Researcher: What surface does the binder cover on this target, an HK97 gp10 family phage protein from Negativicutes?

The target sequence is: MGLEFSGLDALIQRLDEAEKKLPGARDNFLSQEAELVRGDAAELTPVDTGNLKIGWKKTGPNNGRIAIYNNVEYAAPVEFGHRLKNRKTKKWVTTGNGKIRFVPGRHMLRDAMQQRQDSFAEDAEDILKGLMP

The starting minibinder, 70 residues long, is: MSAKEEILAAARAQQAASKRYVEEHDRVVEELKNRPPDSPPPPLPFSGIRAFDEEYKKAKVEYELVAEEQ

Here is the predicted structure of the unmutated complex.
């Protein structure tokens, strides 16, 4: 009797200690959702951009934070757009009224974030249904 | 706070953070389009899913990259 209670109490304590050391349910949820956004950003990235499409990465969870990023050196001008410069003359290309010509961005991460806005809550509910007996 | 409540709160925070990211992205694009030729580009918005926080440090920074006129 006492050993059986002792064994159960020890198991419960070990489970509590393991839970404290494991990423919590929040971190697992965030990791799953971050991978969906990362994958969508990659899907939205044109195949003819070379390394850019395969360059989308995410961090692991850290204090409830996950970042999605792309460190390919031309990722920012492709995502946000960029001004056009003539490579030979080193001068900005301008329109007829003196404005610098702007090449519109492709918005890959922006659109991935936007298209998933409504699914975060739905995904959370699905996960919690699986956790509830 | 229970695990259920934490997950739901994270989902709501993530939805709000996604909306803020989209709005800031669009704002930065307008600034990039209209800035003077000799001004530095504005800071780019952080990317990240969740409980976004200013501690994100892996975001692509800025650029002044050039495409060739063709």

Modeller: Its first helix covers a largely hydrophobic stretch running from target Leu128, Phe29 and Phe120, past Arg110, to Phe80 and Phe102. The loop after it reaches target Arg83 and Ile68. All structures and outcomes here are computed predictions, with nothing measured experimentally.

Researcher: Binder Lys33 rests on target Phe102, Glu64 pairs with target Arg83 and touches Trp92, and Ala67 grazes target Leu84 and Lys85. Is p.Lys33Arg + p.Glu64Gln + p.Ala67Ser likely to strengthen binding?

Modeller: No, it is probably neutral. Arg33 keeps its contact, while Gln64 and Ser67 hold none. The binder shifts and its Leu32 meets target Phe80, perhaps offsetting the lost salt bridge.

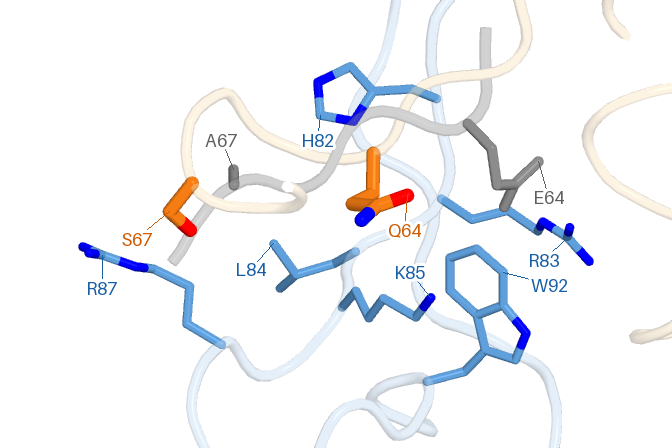
The p.Glu64Gln + p.Ala67Ser sites with target Arg83, Lys85 and Trp92, showing old side chains in gray, new ones in orange and target residues in blue. Only one of the repeated predictions is pictured each time, with dashes for its possible hydrogen bonds; the text counts only contacts that most of the models share.

Researcher: Binder Ser18 brushes target Met113, and Ile49 nestles among target Ala34, Val37, Ile68 and Met113. What does p.Ser18Asn + p.Ile49Tyr do to the strength of the complex?

Modeller: Nothing notable is predicted. Asn18 hydrogen-bonds to the backbone of target Met113, but the bulkier Tyr49 only skims its patch in a shifted pose. Gain and loss may cancel.

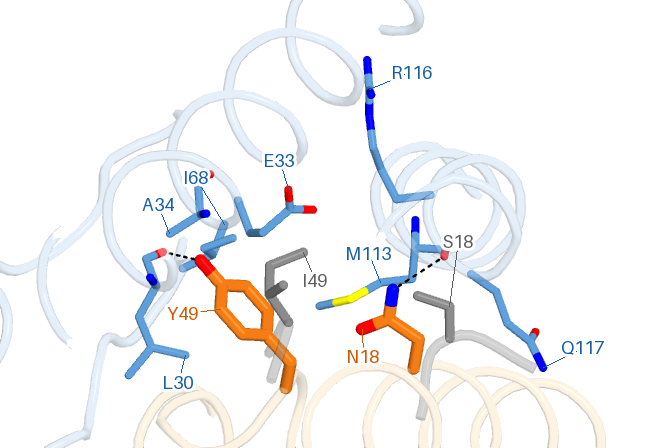
The p.Ser18Asn + p.Ile49Tyr sites with target Ala34, Ile68 and Met113.

Researcher: Binder Glu55 has no stable partner, and Lys58 just reaches target Asn71. Does the p.Glu55Lys + p.Lys58Leu variant gain or lose affinity?

Modeller: Neither; predicted affinity is about unchanged. Neither new residue holds the target, so these positions probably matter little in this pose.

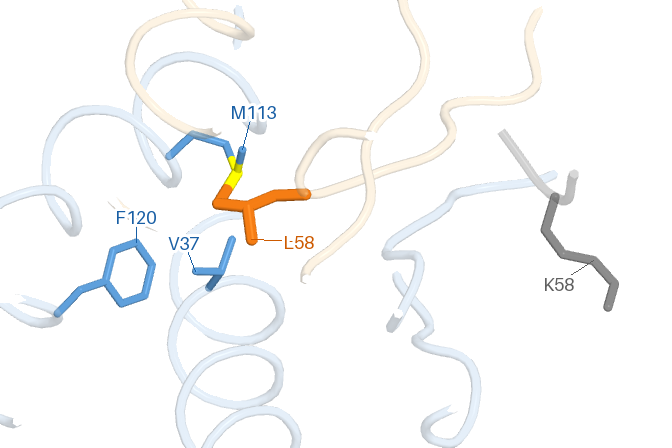
The p.Lys58Leu site with target Val37, Met113 and Phe120.

Researcher: Binder Ile7 sits among target Ala25, Phe29, Ala124 and Leu128, and Leu32 lies against target Phe102. Is p.Ile7Asp + p.Leu32Phe likely to strengthen binding?

Modeller: No, it probably weakens it greatly. The binder can no longer be placed reliably. Burying a charge in a hydrophobic pocket is a plausible cause, though the larger Phe32 may contribute.

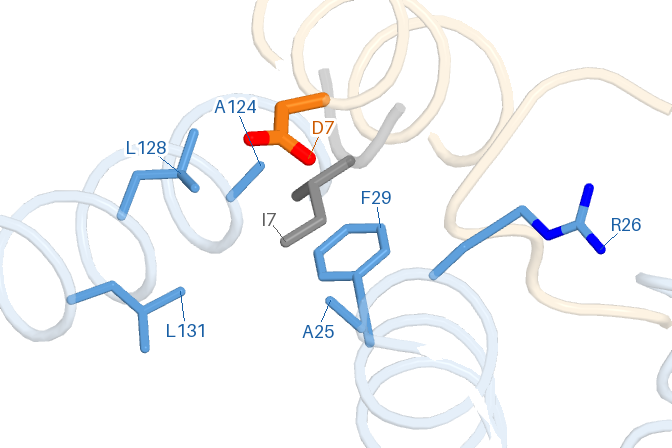
The p.Ile7Asp site, laid onto the earlier pose, with target Ala25, Phe29, Ala124 and Leu128.

Researcher: Binder Lys4 touches target Leu128, and Ser47 hydrogen-bonds to the backbone of target Ile68. How does p.Lys4Trp + p.Ser47Val affect the complex?

Modeller: Its modelled strength hardly changes. Trp4 spreads over target Leu15, Leu128 and Leu131, while Val47 trades the hydrogen bond for contact with target Leu109. The added packing may only repay that loss.

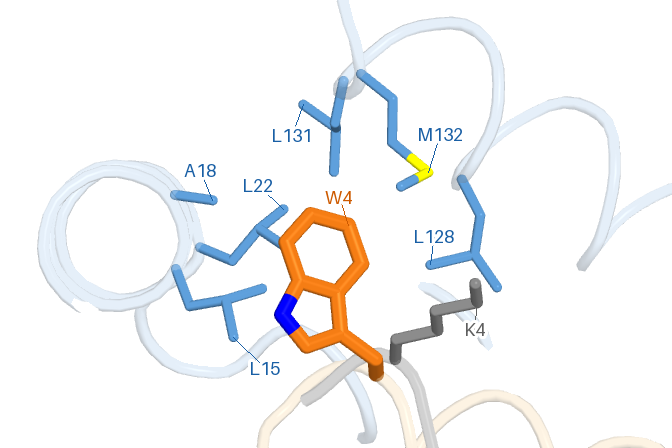
The p.Lys4Trp site with target Leu15, Leu128 and Leu131.

Researcher: Binder Ala51 grazes target Arg65, and Glu55 is still free. Tell me whether p.Ala51Leu + p.Glu55Asn gains or loses affinity.

Modeller: Neither, by prediction. Leu51 finds no lasting partner and Asn55 only brushes target Thr59 and Asn71, probably too lightly to matter.

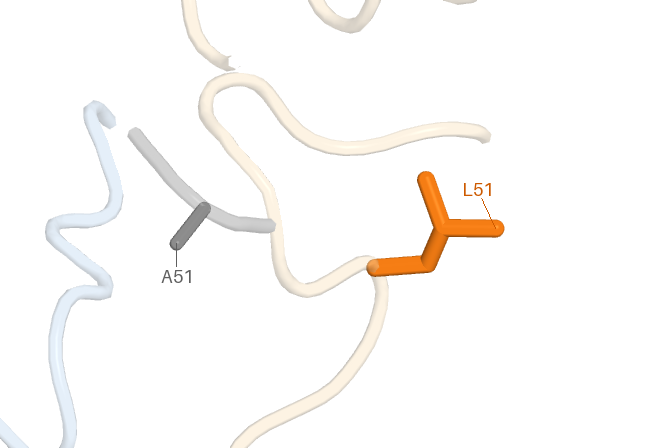
The p.Ala51Leu site, with no target residue near enough to draw.

Researcher: Binder Arg50 hydrogen-bonds to the backbone of target Gly64 and leans on Arg65, while binder Glu68 is unengaged. Is p.Arg50Gln + p.Glu68Trp likely to tighten binding?

Modeller: No, it is probably neutral. The pose moves and neither new residue holds the target, which suggests that the Arg50 contacts are dispensable.

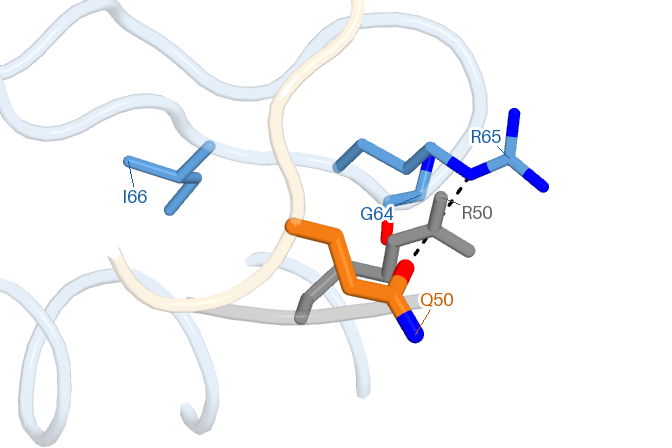
The p.Arg50Gln site with target Gly64, Arg65 and Ile66.

Researcher: Binder Leu44 touches target Phe80, and binder Phe52 has no regular contact. What does p.Leu44Phe + p.Phe52Met do to binding strength?

Modeller: Nothing notable is expected, so the start remains the best design so far. Neither new residue engages, but the binder shifts and its Tyr56 and Val61 reach target Gly81 and Trp56, possibly compensating.

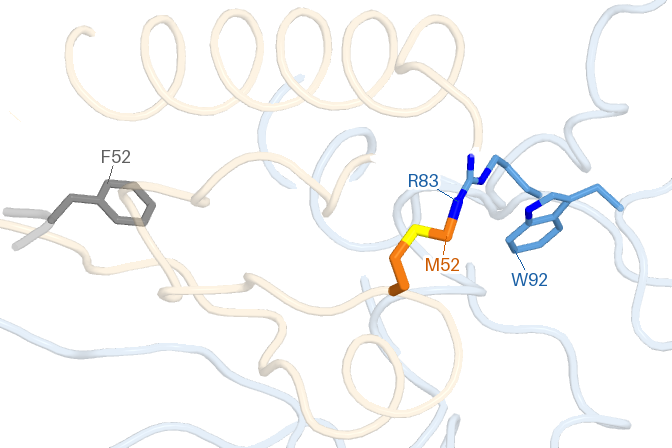
The p.Phe52Met site with target Arg83 and Trp92.

Researcher: Binder Val66 skims target Lys85, and Phe52 remains unengaged. Does p.Phe52Ser + p.Val66Gln gain or lose affinity?

Modeller: It gains predicted affinity and becomes the best design so far. Ser52 has no stable contact, but the pose changes: Gln66 lies against target Arg65, binder Asp53 pairs with target Arg83 and touches Trp92, and binder Leu32 reaches target Phe80. The rearrangement probably explains the gain, though neither substitution can be credited alone.

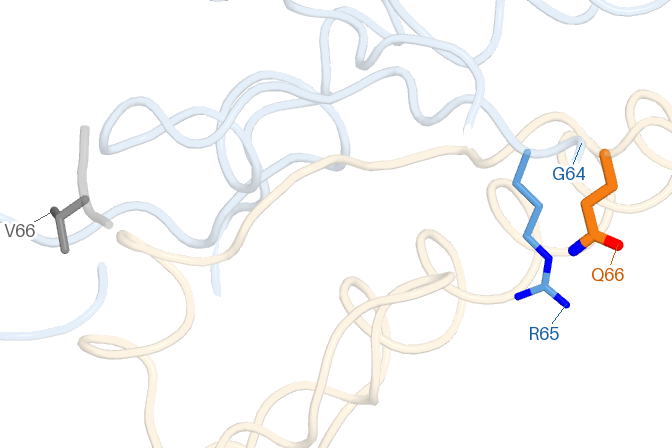
The p.Val66Gln site with target Gly64 and Arg65.

Researcher: In that design, binder Leu44 and Pro45 both rest on target Phe80. Is p.Leu44Ala + p.Pro45Asn likely to strengthen binding?

Modeller: No, it probably weakens it. Ala44 scarcely reaches the ring and Asn45 lets go, although binder Phe46 moves in. The loop may miss both the hydrophobic cover and proline's rigidity.

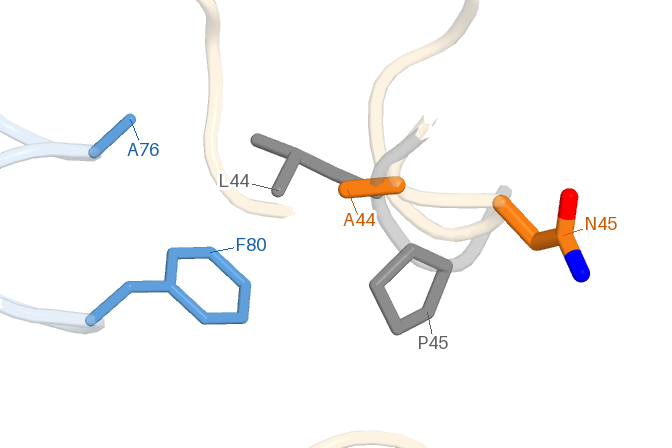
The p.Leu44Ala + p.Pro45Asn sites with target Ala76 and Phe80.

Researcher: Binder Lys4 touches target Leu128, Tyr21 covers target Leu109, Arg110 and Met113, and Lys60 lies along target Tyr69 and Asn71. What does p.Lys4Phe + p.Tyr21Phe + p.Lys60Leu do to the complex?

Modeller: It is predicted to weaken it. Phe4 adds target Leu15 and Phe21 keeps the same partners, but Leu60 ends up at target His82 as the pose shifts. Leucine may suit the old, partly polar site poorly, though the trial doesn't isolate it.

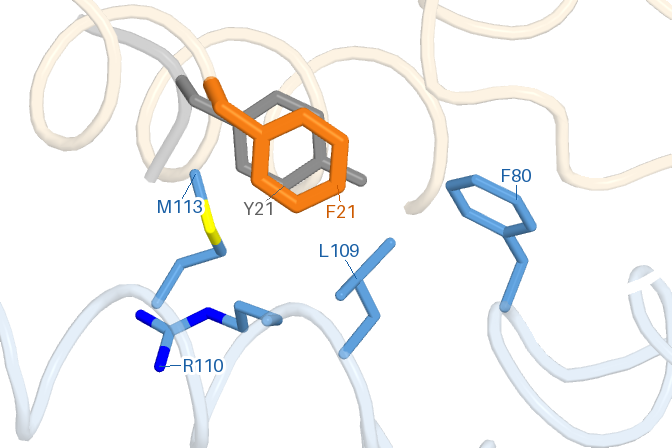
The p.Tyr21Phe site with target Leu109, Arg110 and Met113.

Researcher: With binder Leu44 on target Phe80, and Asp53 on target Arg83 and Trp92, does p.Leu44Ile + p.Asp53Gly gain or lose affinity?

Modeller: It loses modelled affinity. Ile44 keeps its contact, Gly53 has none, and binder Tyr56 and Lys57 lose hydrogen bonds to the target backbone. Glycine's flexibility may unsettle the second helix, where it sits.

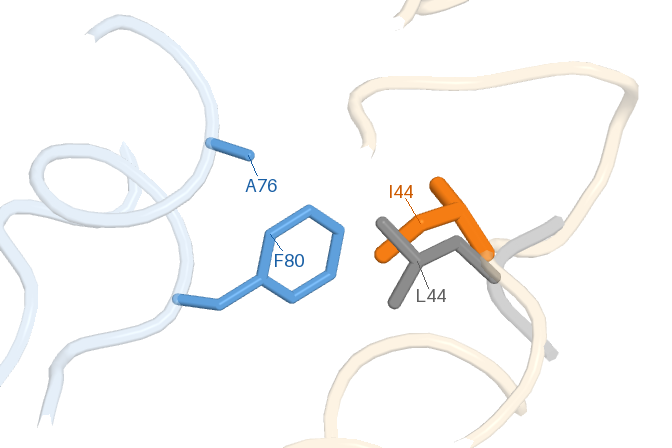
The p.Leu44Ile site with target Ala76 and Phe80.

Researcher: Binder Arg35 is near the like-charged target Arg83, and Glu64 now touches target Arg65. Is p.Arg35Lys + p.Glu64Asp likely to improve binding?

Modeller: No, it probably weakens it. Lys35 gains a backbone hydrogen bond to target Arg83, but the pose shifts and Asp64 only grazes target Leu84 and Lys85. The shorter acid may be less able to hold the binder's strand in place.

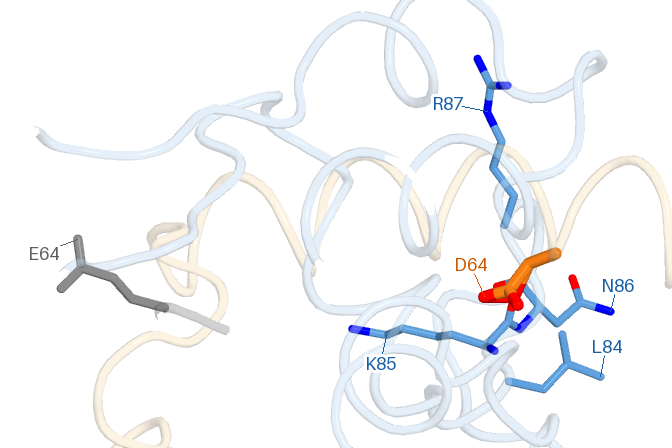
The p.Glu64Asp site with target Leu84 and Lys85.

Researcher: Binder Val28 touches target Phe80, and Lys60 is still along target Tyr69 and Asn71. What does p.Val28Phe + p.Lys60Arg do to the strength of the complex?

Modeller: It strengthens it in the prediction, and both substitutions are carried forward. Each keeps its partners, perhaps with more surface, since phenyl and guanidinium groups sit well against aromatic rings. Binder Tyr56 and Val61 also close on target Phe80. Binder Asp53 loses its salt bridge, so that pairing seems inessential.

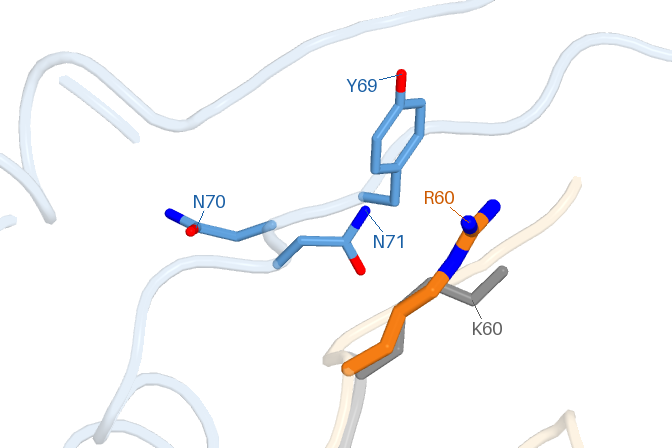
The p.Lys60Arg site with target Tyr69, Asn70 and Asn71.

Researcher: Binder Gln14 meets target Phe120, Tyr21 meets target Leu109 and Met113, and Gln66 meets target Arg65. Tell me whether p.Gln14Ala + p.Tyr21Ser + p.Gln66Val gains or loses affinity.

Modeller: It gains computed affinity, making it the best design so far. Ala14 and the restored Val66 keep those contacts, while Ser21 only brushes target Met113. Binder Ser18 and Lys19 now engage target Gln117, and Ser18 also reaches target Phe120. Smaller side chains may let the helix settle closer, but their separate effects are unknown.

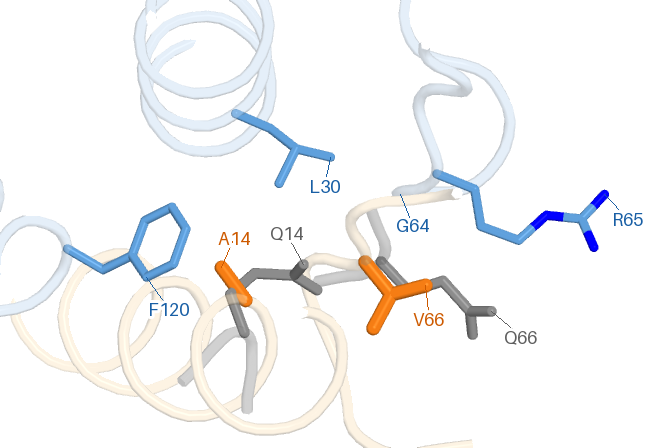
The p.Gln14Ala + p.Gln66Val sites with target Leu30, Arg65 and Phe120.

Researcher: Binder Asp53 touches target Trp92. Binder Tyr56 lies on target Ala76, Pro77 and Phe80, hydrogen-bonding to the backbone at Ala76 and Gly81. Is p.Asp53Glu + p.Tyr56Phe likely to strengthen binding?

Modeller: No, it is probably neutral, and it is not kept. Both residues retain their packing while the hydrogen bonds disappear, suggesting that the ring matters more than its hydroxyl.

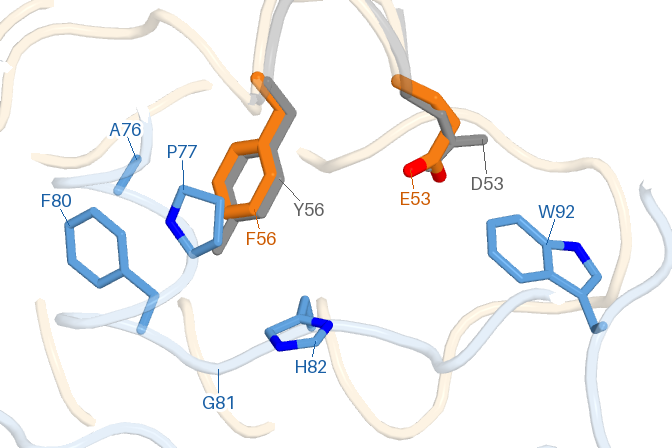
The p.Asp53Glu + p.Tyr56Phe sites with target Ala76, Pro77, Phe80 and Trp92.

Researcher: Binder Ala14 rests on target Phe120, and Arg35 lies against target Arg83 with a backbone hydrogen bond. What does p.Ala14Lys + p.Arg35Asp do to the complex?

Modeller: It is expected to weaken it, despite new salt bridges from Lys14 to target Glu33 and from Asp35 to target Arg83. Binder Gln15 and Ser18 lose hydrogen bonds around target Gln117 and Met113, so the long lysine may be prying the helix away.

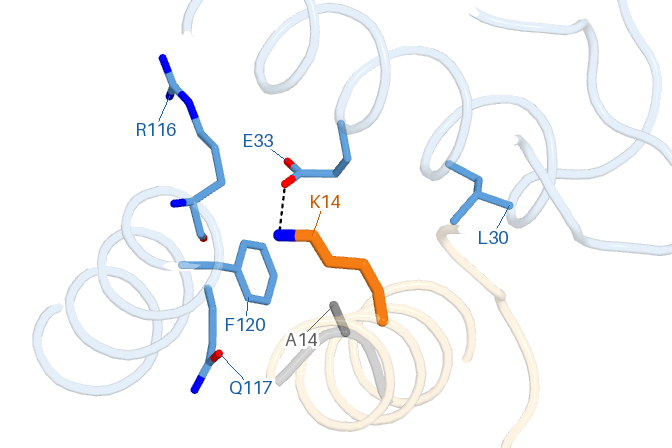
The p.Ala14Lys site with target Glu33, Arg116, Gln117 and Phe120.

Researcher: Binder Leu44 now only skims target Phe80, while Pro45 still rests on it. Does p.Leu44Tyr + p.Pro45Tyr gain or lose affinity?

Modeller: It loses predicted affinity. Tyr44 reaches the ring, but Tyr45 does not, and binder Lys58 leaves target Glu73. Both trials that replace Pro45 fare worse, which points to the proline, although both also change position 44.

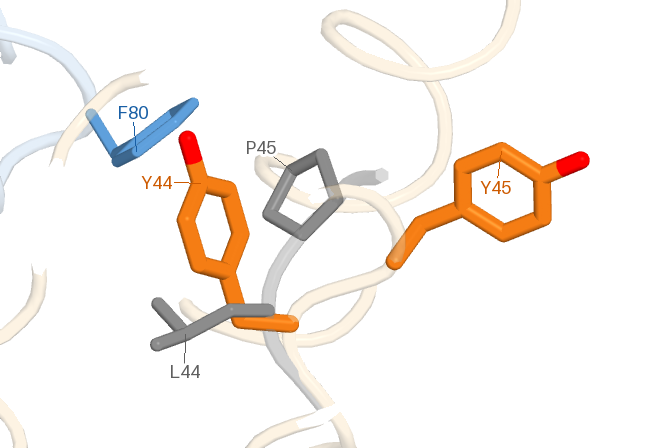
The p.Leu44Tyr + p.Pro45Tyr sites with target Phe80.

Researcher: Which design is best overall?

Modeller: The one carrying p.Gln14Ala + p.Tyr21Ser + p.Val28Phe + p.Phe52Ser + p.Lys60Arg, with position 66 back to valine. It is predicted to bind far better than the start, and its interface is modelled with confidence.

Its sequence is: MSAKEEILAAARAAQAASKRSVEEHDRFVEELKNRPPDSPPPPLPFSGIRASDEEYKKARVEYELVAEEQ

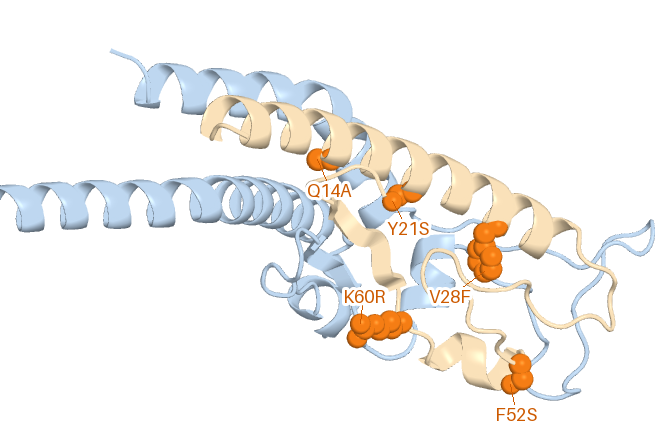
The final complex, with the target in pale blue, the binder in pale orange and side chains that differ from the start as orange spheres.

Researcher: What does this target want from a binder?

Modeller: The predictions favor a long helix with hydrophobic Ile7 and Leu8 against target Leu128, and small residues at 11, 14 and 18 against target Phe120. Further along, binder Asp26 pairs with target Arg110. Target Phe80 is best surrounded by aromatic and aliphatic side chains, here binder Phe28, Val29, Leu32, Pro45, Tyr56 and Val61.

They also favor a binder strand that pairs its backbone with target Ile66, Ile68 and Asn70. In that arrangement binder Leu65 sits among target Leu30, Ala34, Ile68 and Met113, and a long basic residue at binder position 60 lies along target Tyr69.

The warnings are inferences, since every trial combines substitutions. The predictions argue against a charge at binder position 7, lysine at 14, glycine at 53 and replacing Pro45, and for caution over leucine at 60 or a shorter acid at 64. They do not favor new salt bridges that come at the cost of the helix's close fit.